Scientist: How does a nanobody grip a mostly helical surface where leucines and alanines offer no side-chain hydrogen bonds, and polar residues lie among them? That is the problem posed by this site on a DUF3572 domain-containing protein from Erythrobacteraceae.

The target sequence is: MGDKYSYEKAFTIPQPPDSRFEDNSLSAQTLALAAIGWLVGDAERAERYMAMTGLDPDALRNGLADDAVLASILEFLTNYEPDLIKAAEALATTPEEIVAAHQELAQ

The starting nanobody is: EVQLVESGGGLVQPGGSLTLSCAASGFTVSSTEMAWYRQAPGKKRELVAFISNLMDPSYMDSVKGRFTISRDNAKNSVYLQMNSLRAEDTAVYYCAAIGLPGRLESWGQGTLVTVSS

The predicted pose of the binder on its target:
């Protein structure tokens, strides 16, 4: 009936399957990762983040798959409006989206 | 225009190895945060590996010691070396550029990795 065809369709994944979940929902995890790039690109900013969180560079690196670590990055931005505004501009998003992403990752 | 093209996926037996490649155009890999994500059928997309020019690469716990992300700036490419593959590594793997000007994330089309006897 359709069972054999389902197996064979597994080999056709390069064509349309990508379009079914395409488009570009901004994920909170991805926003936090982009914010890391902006944050560590300035040594003074990176030092303030590590001082505030108590993380050293190895702990930050080892935790990038951990939502709690990603949430702390966004929390750092939301705790200081000048950084929040600059990060939003650099990331082509809004302060409101950064705040919402923080809420999602924190719970 | 930004493009990311993954390649190197395929069928491999448990314990085997595979190297995924991501050829980038429209931007410079060496100055861009790059990541590999994967998505298994019916599951959410998850971060596998992340590379930045300001810190050592990062990996999800289940792949540490088995996978290595790297880049070749001369070829403007990013790689994922996958060793000791397991059935749970079966997924579509996506290369991503994160935080490009005007675009928070850019994705390739994905490459399928199937780990099966």
């Amino acid at each position: 009936m359709g069972d054999k065809y389902s197996y064979e369709k597994a080999f056709t994944i390069p064509q349309p399957p990508d379009s079914r979940f395409e488009d570009n929902s901004l994920s909170a995890q991805t926003l936090a990762l982009a914010a890391i790039g902006w944050l560590v690109g300035d040594a003074e900013r990176a030092e303030r983040y590590m001082a505030m969180t108590g993380l050293d560079p190895d702990a930050l690196r080892n935790g990038l798959a951990d939502d709690a670590v990603l949430a702390s990055i966004l929390e750092f931005l939301t705790n200081y409006e000048p950084d929040l505004i600059k990060a939003a501009e650099a990331l082509a998003t809004t302060p409101e989206e950064i705040v919402a992403a923080h809420q999602e990752l924190a719970q | 225009e930004v493009q990311l093209v993954e390649s190197g996926g395929g069928l491999v037996q448990p314990g085997g190895s595979l190297t995924l490649s991501c050829a980038a155009s429209g931007f410079t890999v060496s100055s861009t945060e790059m990541a590999w994500y994967r998505q298994a059928p019916g599951k959410k997309r998850e971060l596998v590996a992340f590379i930045s020019n300001l810190m050592d690469p990062s990996y999800m716990d289940s792949v540490k010691g088995r996978f290595t992300i790297s880049r070749d700036n001369a070829k403007n490419s990013v790689y994922l070396q996958m060793n000791s593959l397991r059935a749970e590594d079966t997924a579509v793997y996506y290369c991503a550029a994160i935080g490009l000007p005007g675009r928070l994330e850019s994705w390739g089309q994905g490459t399928l990795v199937t780990v099966s006897s």

Colleague: All the structures and outcomes here are computed, with no experimental confirmation. Numbering runs sequentially along each chain, without an antibody scheme. Each candidate is made from the template, meaning the best design so far. The starting nanobody has no reliable placement on the target.

Scientist: How does E105->A, in CDR3, change affinity for the target?

Colleague: It is predicted to raise it, and this candidate becomes the template. The nanobody now takes a defined position, with its A105 just grazing target T30. So light a contact suggests that the benefit comes from removing glutamate's charge or bulk.

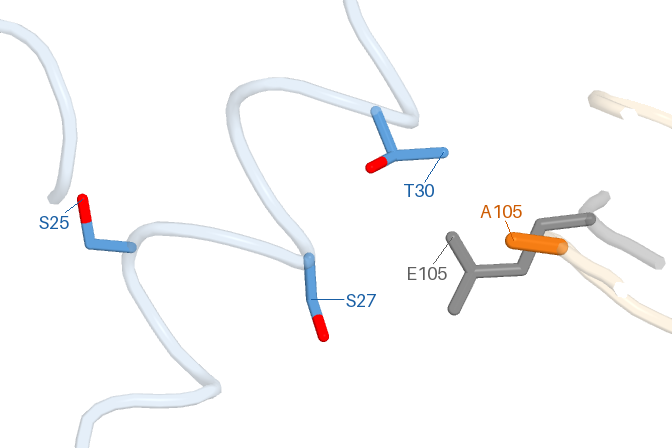
E105->A beside target S25, S27 and T30, with the old side chain gray, the new one orange and target residues blue. The close-ups each come from a single predicted structure, whose polar contacts are dashed; a bond that most other predictions lack is treated as absent in the text.

Scientist: Quick sanity check on F50->G in CDR2 with I98->R in CDR3: gain, loss, or wash?

Colleague: A large predicted loss. In the template, F50 rests against target L33 and L64, and I98 against target T30, L33 and A34. The candidate cannot be placed reliably. Deleting a ring and bringing a charge to a largely nonpolar patch could both hurt, but their effects aren't separated here.

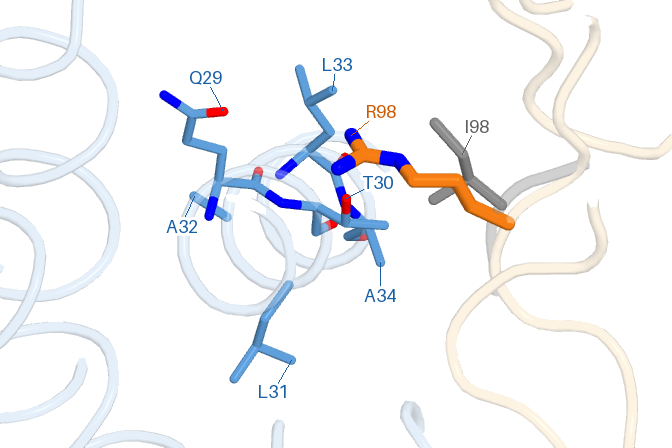
I98->R laid onto the template's pose, beside target residues Q29 through A34.

Scientist: Is F50->D alone a gain or a loss for binding, in your view?

Colleague: A loss, as modelled. The ring's contacts with target L33 and L64 give way to an uncertain pose. Aspartate is short and charged, and leucines presumably cannot repay the cost of stripping away its water.

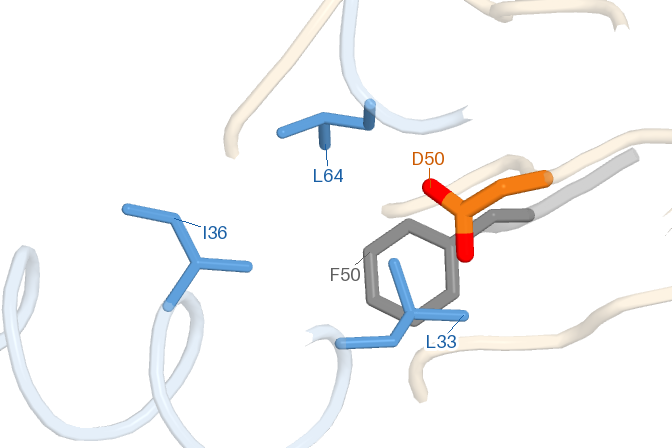
F50->D beside target L33, I36 and L64.

Scientist: Would F50->L make a stronger or a weaker candidate?

Colleague: Weaker, by prediction, and again without a settled pose. Leucine keeps the nonpolar character, so that alone seems insufficient. Target L33 and L64 may need the broad, flat face of phenylalanine.

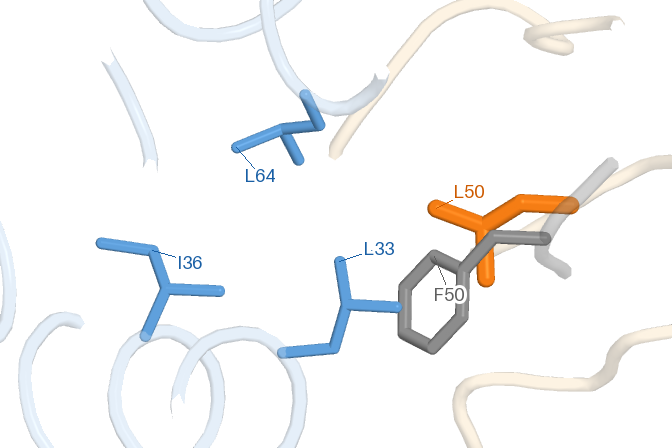
F50->L with target L33, I36 and L64.

Scientist: Predict the outcome of D56->S, in CDR2, on complex formation.

Colleague: It is predicted to be about unaffected, so the template stays. Serine lies against target R61 as aspartate does, suggesting that the negative charge is dispensable. The nanobody shifts: its K44 meets target D23, its Y94 moves from target P14 to P17, and its V92 leaves target P14.

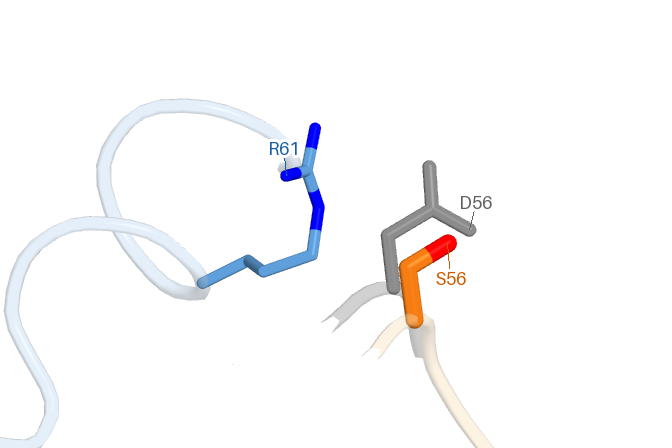
D56->S beside target R61.

Scientist: Summarise the binding consequence of F50->A.

Colleague: Reduced binding is expected. A methyl group replaces the ring that covers target L33 and L64, and no dependable pose remains. Together with aspartate and leucine, this points to a need for the ring's size and shape.

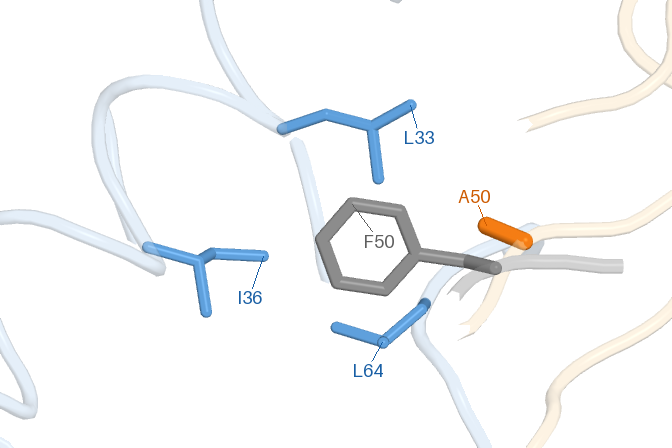
F50->A near target L33, I36 and L64.

Scientist: How do E33->N in CDR1 and P57->Q in CDR2 together change affinity?

Colleague: They lower predicted affinity. The template's E33 hydrogen-bonds to the backbone of target G37, while its P57 only brushes target R61. With both replaced, the placement becomes uncertain. Asparagine has less reach and glutamine may loosen the loop, so either could be responsible.

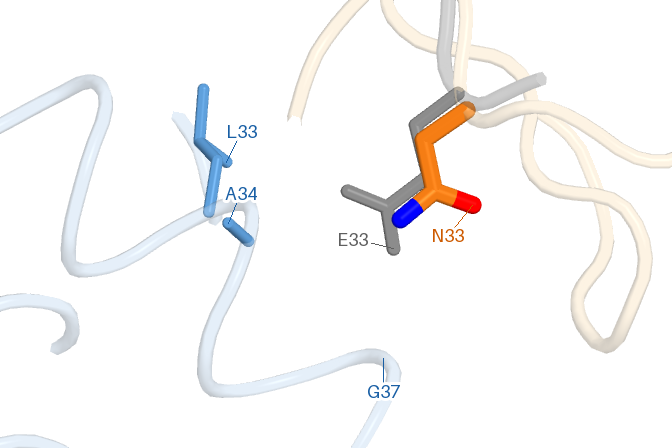
E33->N beside target L33, A34 and G37.

Scientist: And E33->Y alone: gain, loss, or wash?

Colleague: A computed loss. The template's hydrogen bond to target G37 goes, along with any trustworthy pose. A bulky ring may fit poorly so close to the helix, so this doesn't establish that the bond itself is necessary.

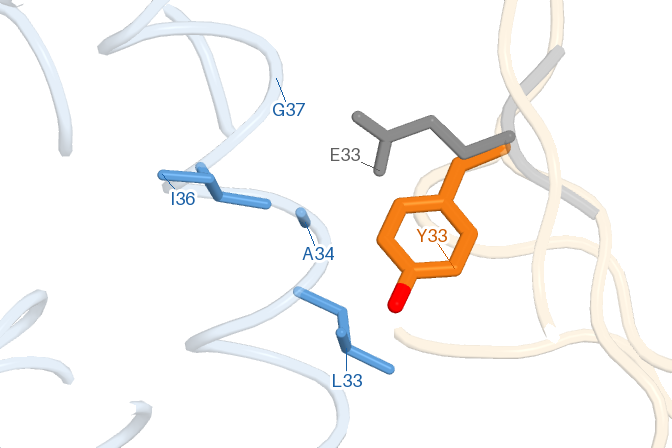
E33->Y laid onto the template's pose, with target L33, A34, I36 and G37.

Scientist: Would you call G99->L, in CDR3, a gain or a loss for binding?

Colleague: A predicted gain, and it joins the template. Glycine scarcely reaches target A34, whereas leucine nestles against both A34 and L91 of the target. Covering that nonpolar surface plausibly explains the improvement. The pose also adjusts, and the backbone of binder P57 gains a hydrogen bond to target R61. Meanwhile binder E33 loses its bond to target G37, and binder M55 and V92 leave target L60 and P14, respectively.

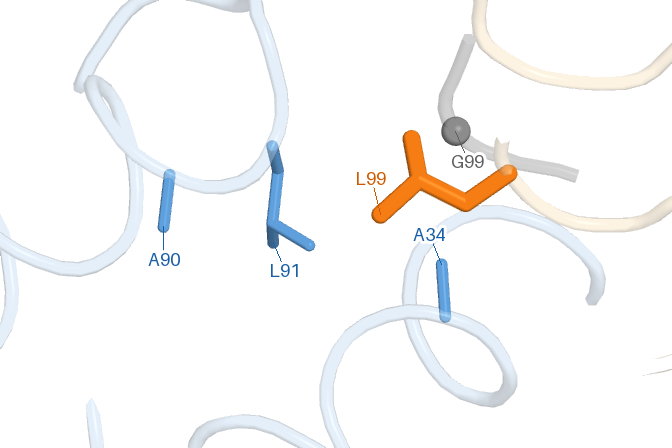
G99->L beside target A34, A90 and L91.

Scientist: Would I98->A with R103->K, both in CDR3, make a stronger or a weaker candidate?

Colleague: Much weaker, the prediction says, with no clear placement. The template's I98 lies across target T30, L33 and A34, while its R103 has no consistent partner. Shrinking the isoleucine is therefore the likelier cause, although the paired mutations leave that unproven.

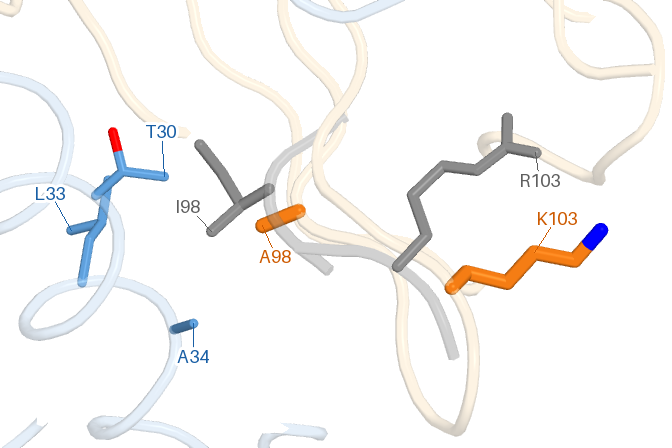
I98->A and R103->K laid onto the template's pose, with target T30, L33 and A34.

Scientist: What do you predict for complex formation with L54->I and D56->E, both in CDR2?

Colleague: It is predicted to be favoured, and both are carried forward. Binder I54 keeps leucine's contacts with target G37 and V40 and adds target I36. Binder E56 stays against target R61. As the pose shifts, binder E33 regains its bond to target G37, while binder L47 leaves target A65 and binder I98 leaves target T30. Isoleucine's branching may suit the helix, but neither mutation can take sole credit.

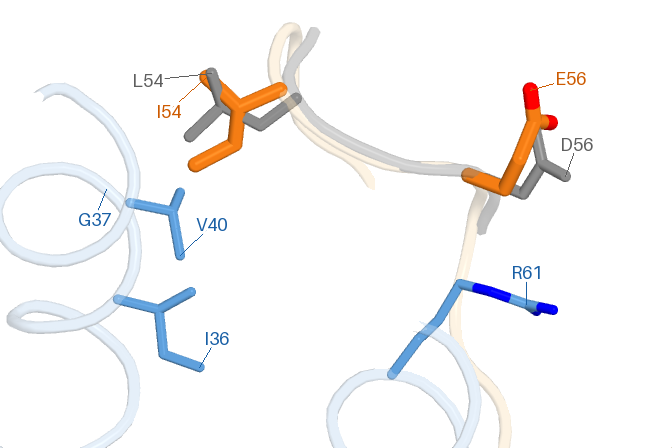
L54->I and D56->E with target I36, G37, V40 and R61.

Scientist: Sum up what S52->N in CDR2 with L99->N in CDR3 does to binding.

Colleague: Modelled binding is reduced. Binder position 52 makes no lasting contact either way. Binder N99 still meets target A34 but loses target L91, and a new contact between binder W107 and target P17 doesn't compensate. A polar amide probably suits this spot less than leucine, though the other mutation may contribute.

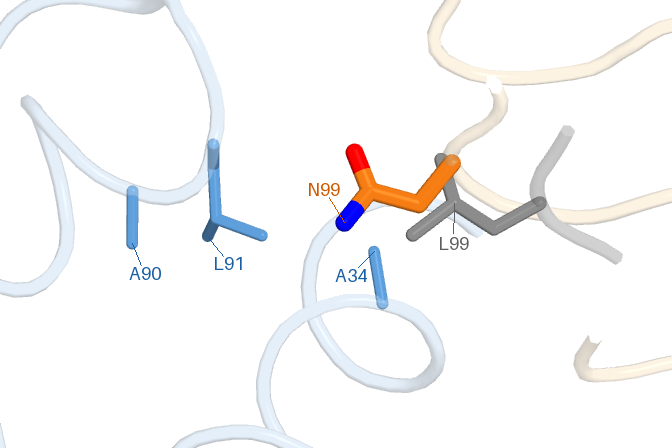
L99->N beside target A34, A90 and L91.

Scientist: How does E56->P change affinity?

Colleague: Predicted affinity falls sharply. Proline still sits against target R61, and the shifted pose even returns binder I98 to target T30, so the contacts don't explain the drop. Proline restricts the backbone and lacks an amide hydrogen, which might strain this part of CDR2.

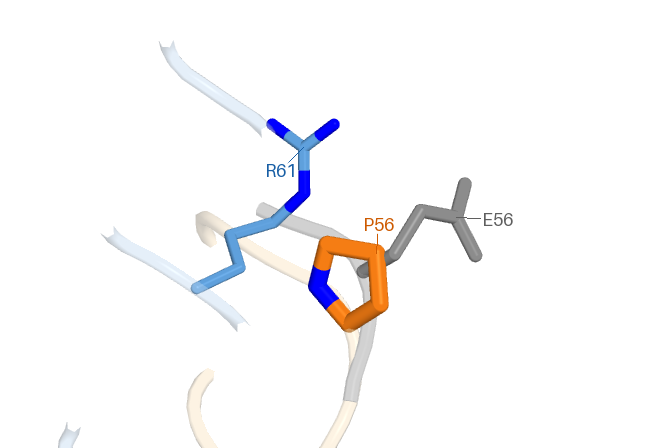
E56->P beside target R61.

Scientist: Quick check on I54->V with E56->D: gain, loss, or wash?

Colleague: A predicted gain, making this the template. Binder V54 keeps target V40 but gives up target I36 and G37, and position 56, aspartate again, remains against target R61. The contacts offer no evident reason for the improvement, and the mutations aren't isolated.

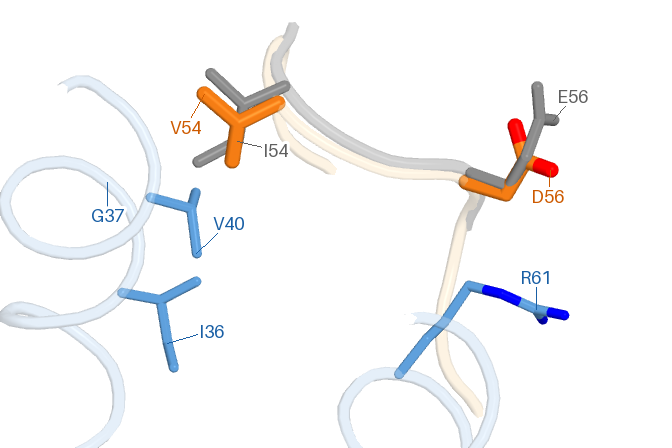
I54->V and E56->D with target I36, G37, V40 and R61.

Scientist: In your view, is V54->G a gain or a loss?

Colleague: A large loss in predicted binding. Valine presses against target V40, which glycine hardly reaches. The pose moves, and binder M55 loses target I36. Position 54 seems to need some nonpolar bulk, and glycine may also make the loop too flexible.

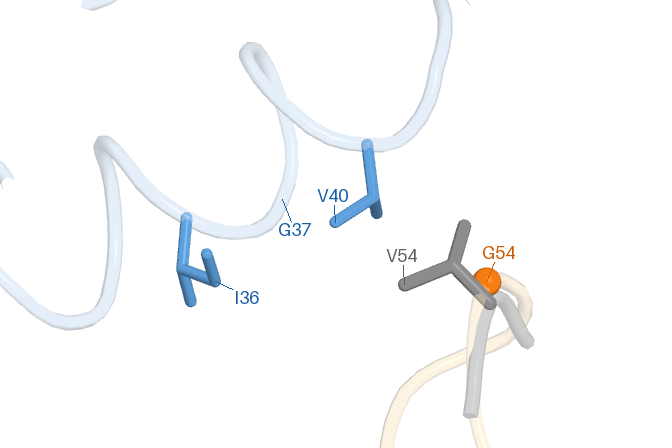
V54->G beside target I36, G37 and V40.

Scientist: Would S31->T and E33->P in CDR1, with D56->E in CDR2, make a stronger or a weaker candidate?

Colleague: Stronger, as computed, and all three enter the template. Binder position 31 has no persistent contact before or after. Binder P33 gives up the hydrogen bond to target G37 without finding another partner, and E56 keeps the contact with target R61. Elsewhere, binder W107 gains target T30. Proline might stabilise a useful CDR1 shape that asparagine and tyrosine do not, but the templates differ and its own contribution is unknown.

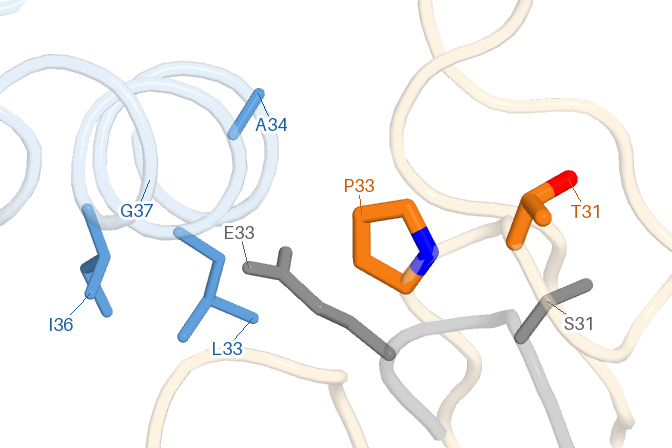
E33->P and S31->T with target L33, A34, I36 and G37.

Scientist: Which design comes out best overall?

Colleague: That last candidate, whose predicted interface is confident and far better than the start's. It carries S31->T, E33->P, L54->V, D56->E, G99->L and E105->A.

Its sequence is: EVQLVESGGGLVQPGGSLTLSCAASGFTVSTTPMAWYRQAPGKKRELVAFISNVMEPSYMDSVKGRFTISRDNAKNSVYLQMNSLRAEDTAVYYCAAILLPGRLASWGQGTLVTVSS

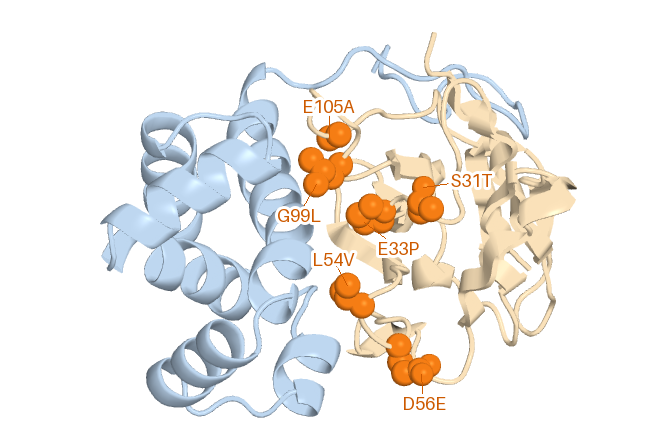
The final complex, with the target pale blue, the binder pale orange and side chains that differ from the start as orange spheres.

Scientist: So what does this target want from a binder?

Colleague: The predictions favour well-fitted nonpolar side chains across its helices. That means the binder's F50 ring on target L33 and L64, I98 on target L33 and A34, L99 on target A34 and L91, and a compact branched residue such as V54 on target G37 and V40. The framework extends this surface, with Y37, R45 and W107 against target L26, and L47 against target L33, L64 and A65.

The main polar anchor is target R61, which hydrogen-bonds with binder S58 and the backbone of binder P57. Beside it, binder position 56 accepts aspartate, glutamate or serine. The predictions also prefer alanine to glutamate at binder position 105.

In the binder, they argue against replacing F50, and against glycine at 54, proline at 56 and tyrosine at 33. Less certainly, because those mutations come in pairs, they disfavour a small or charged residue at 98 and a polar one at 99.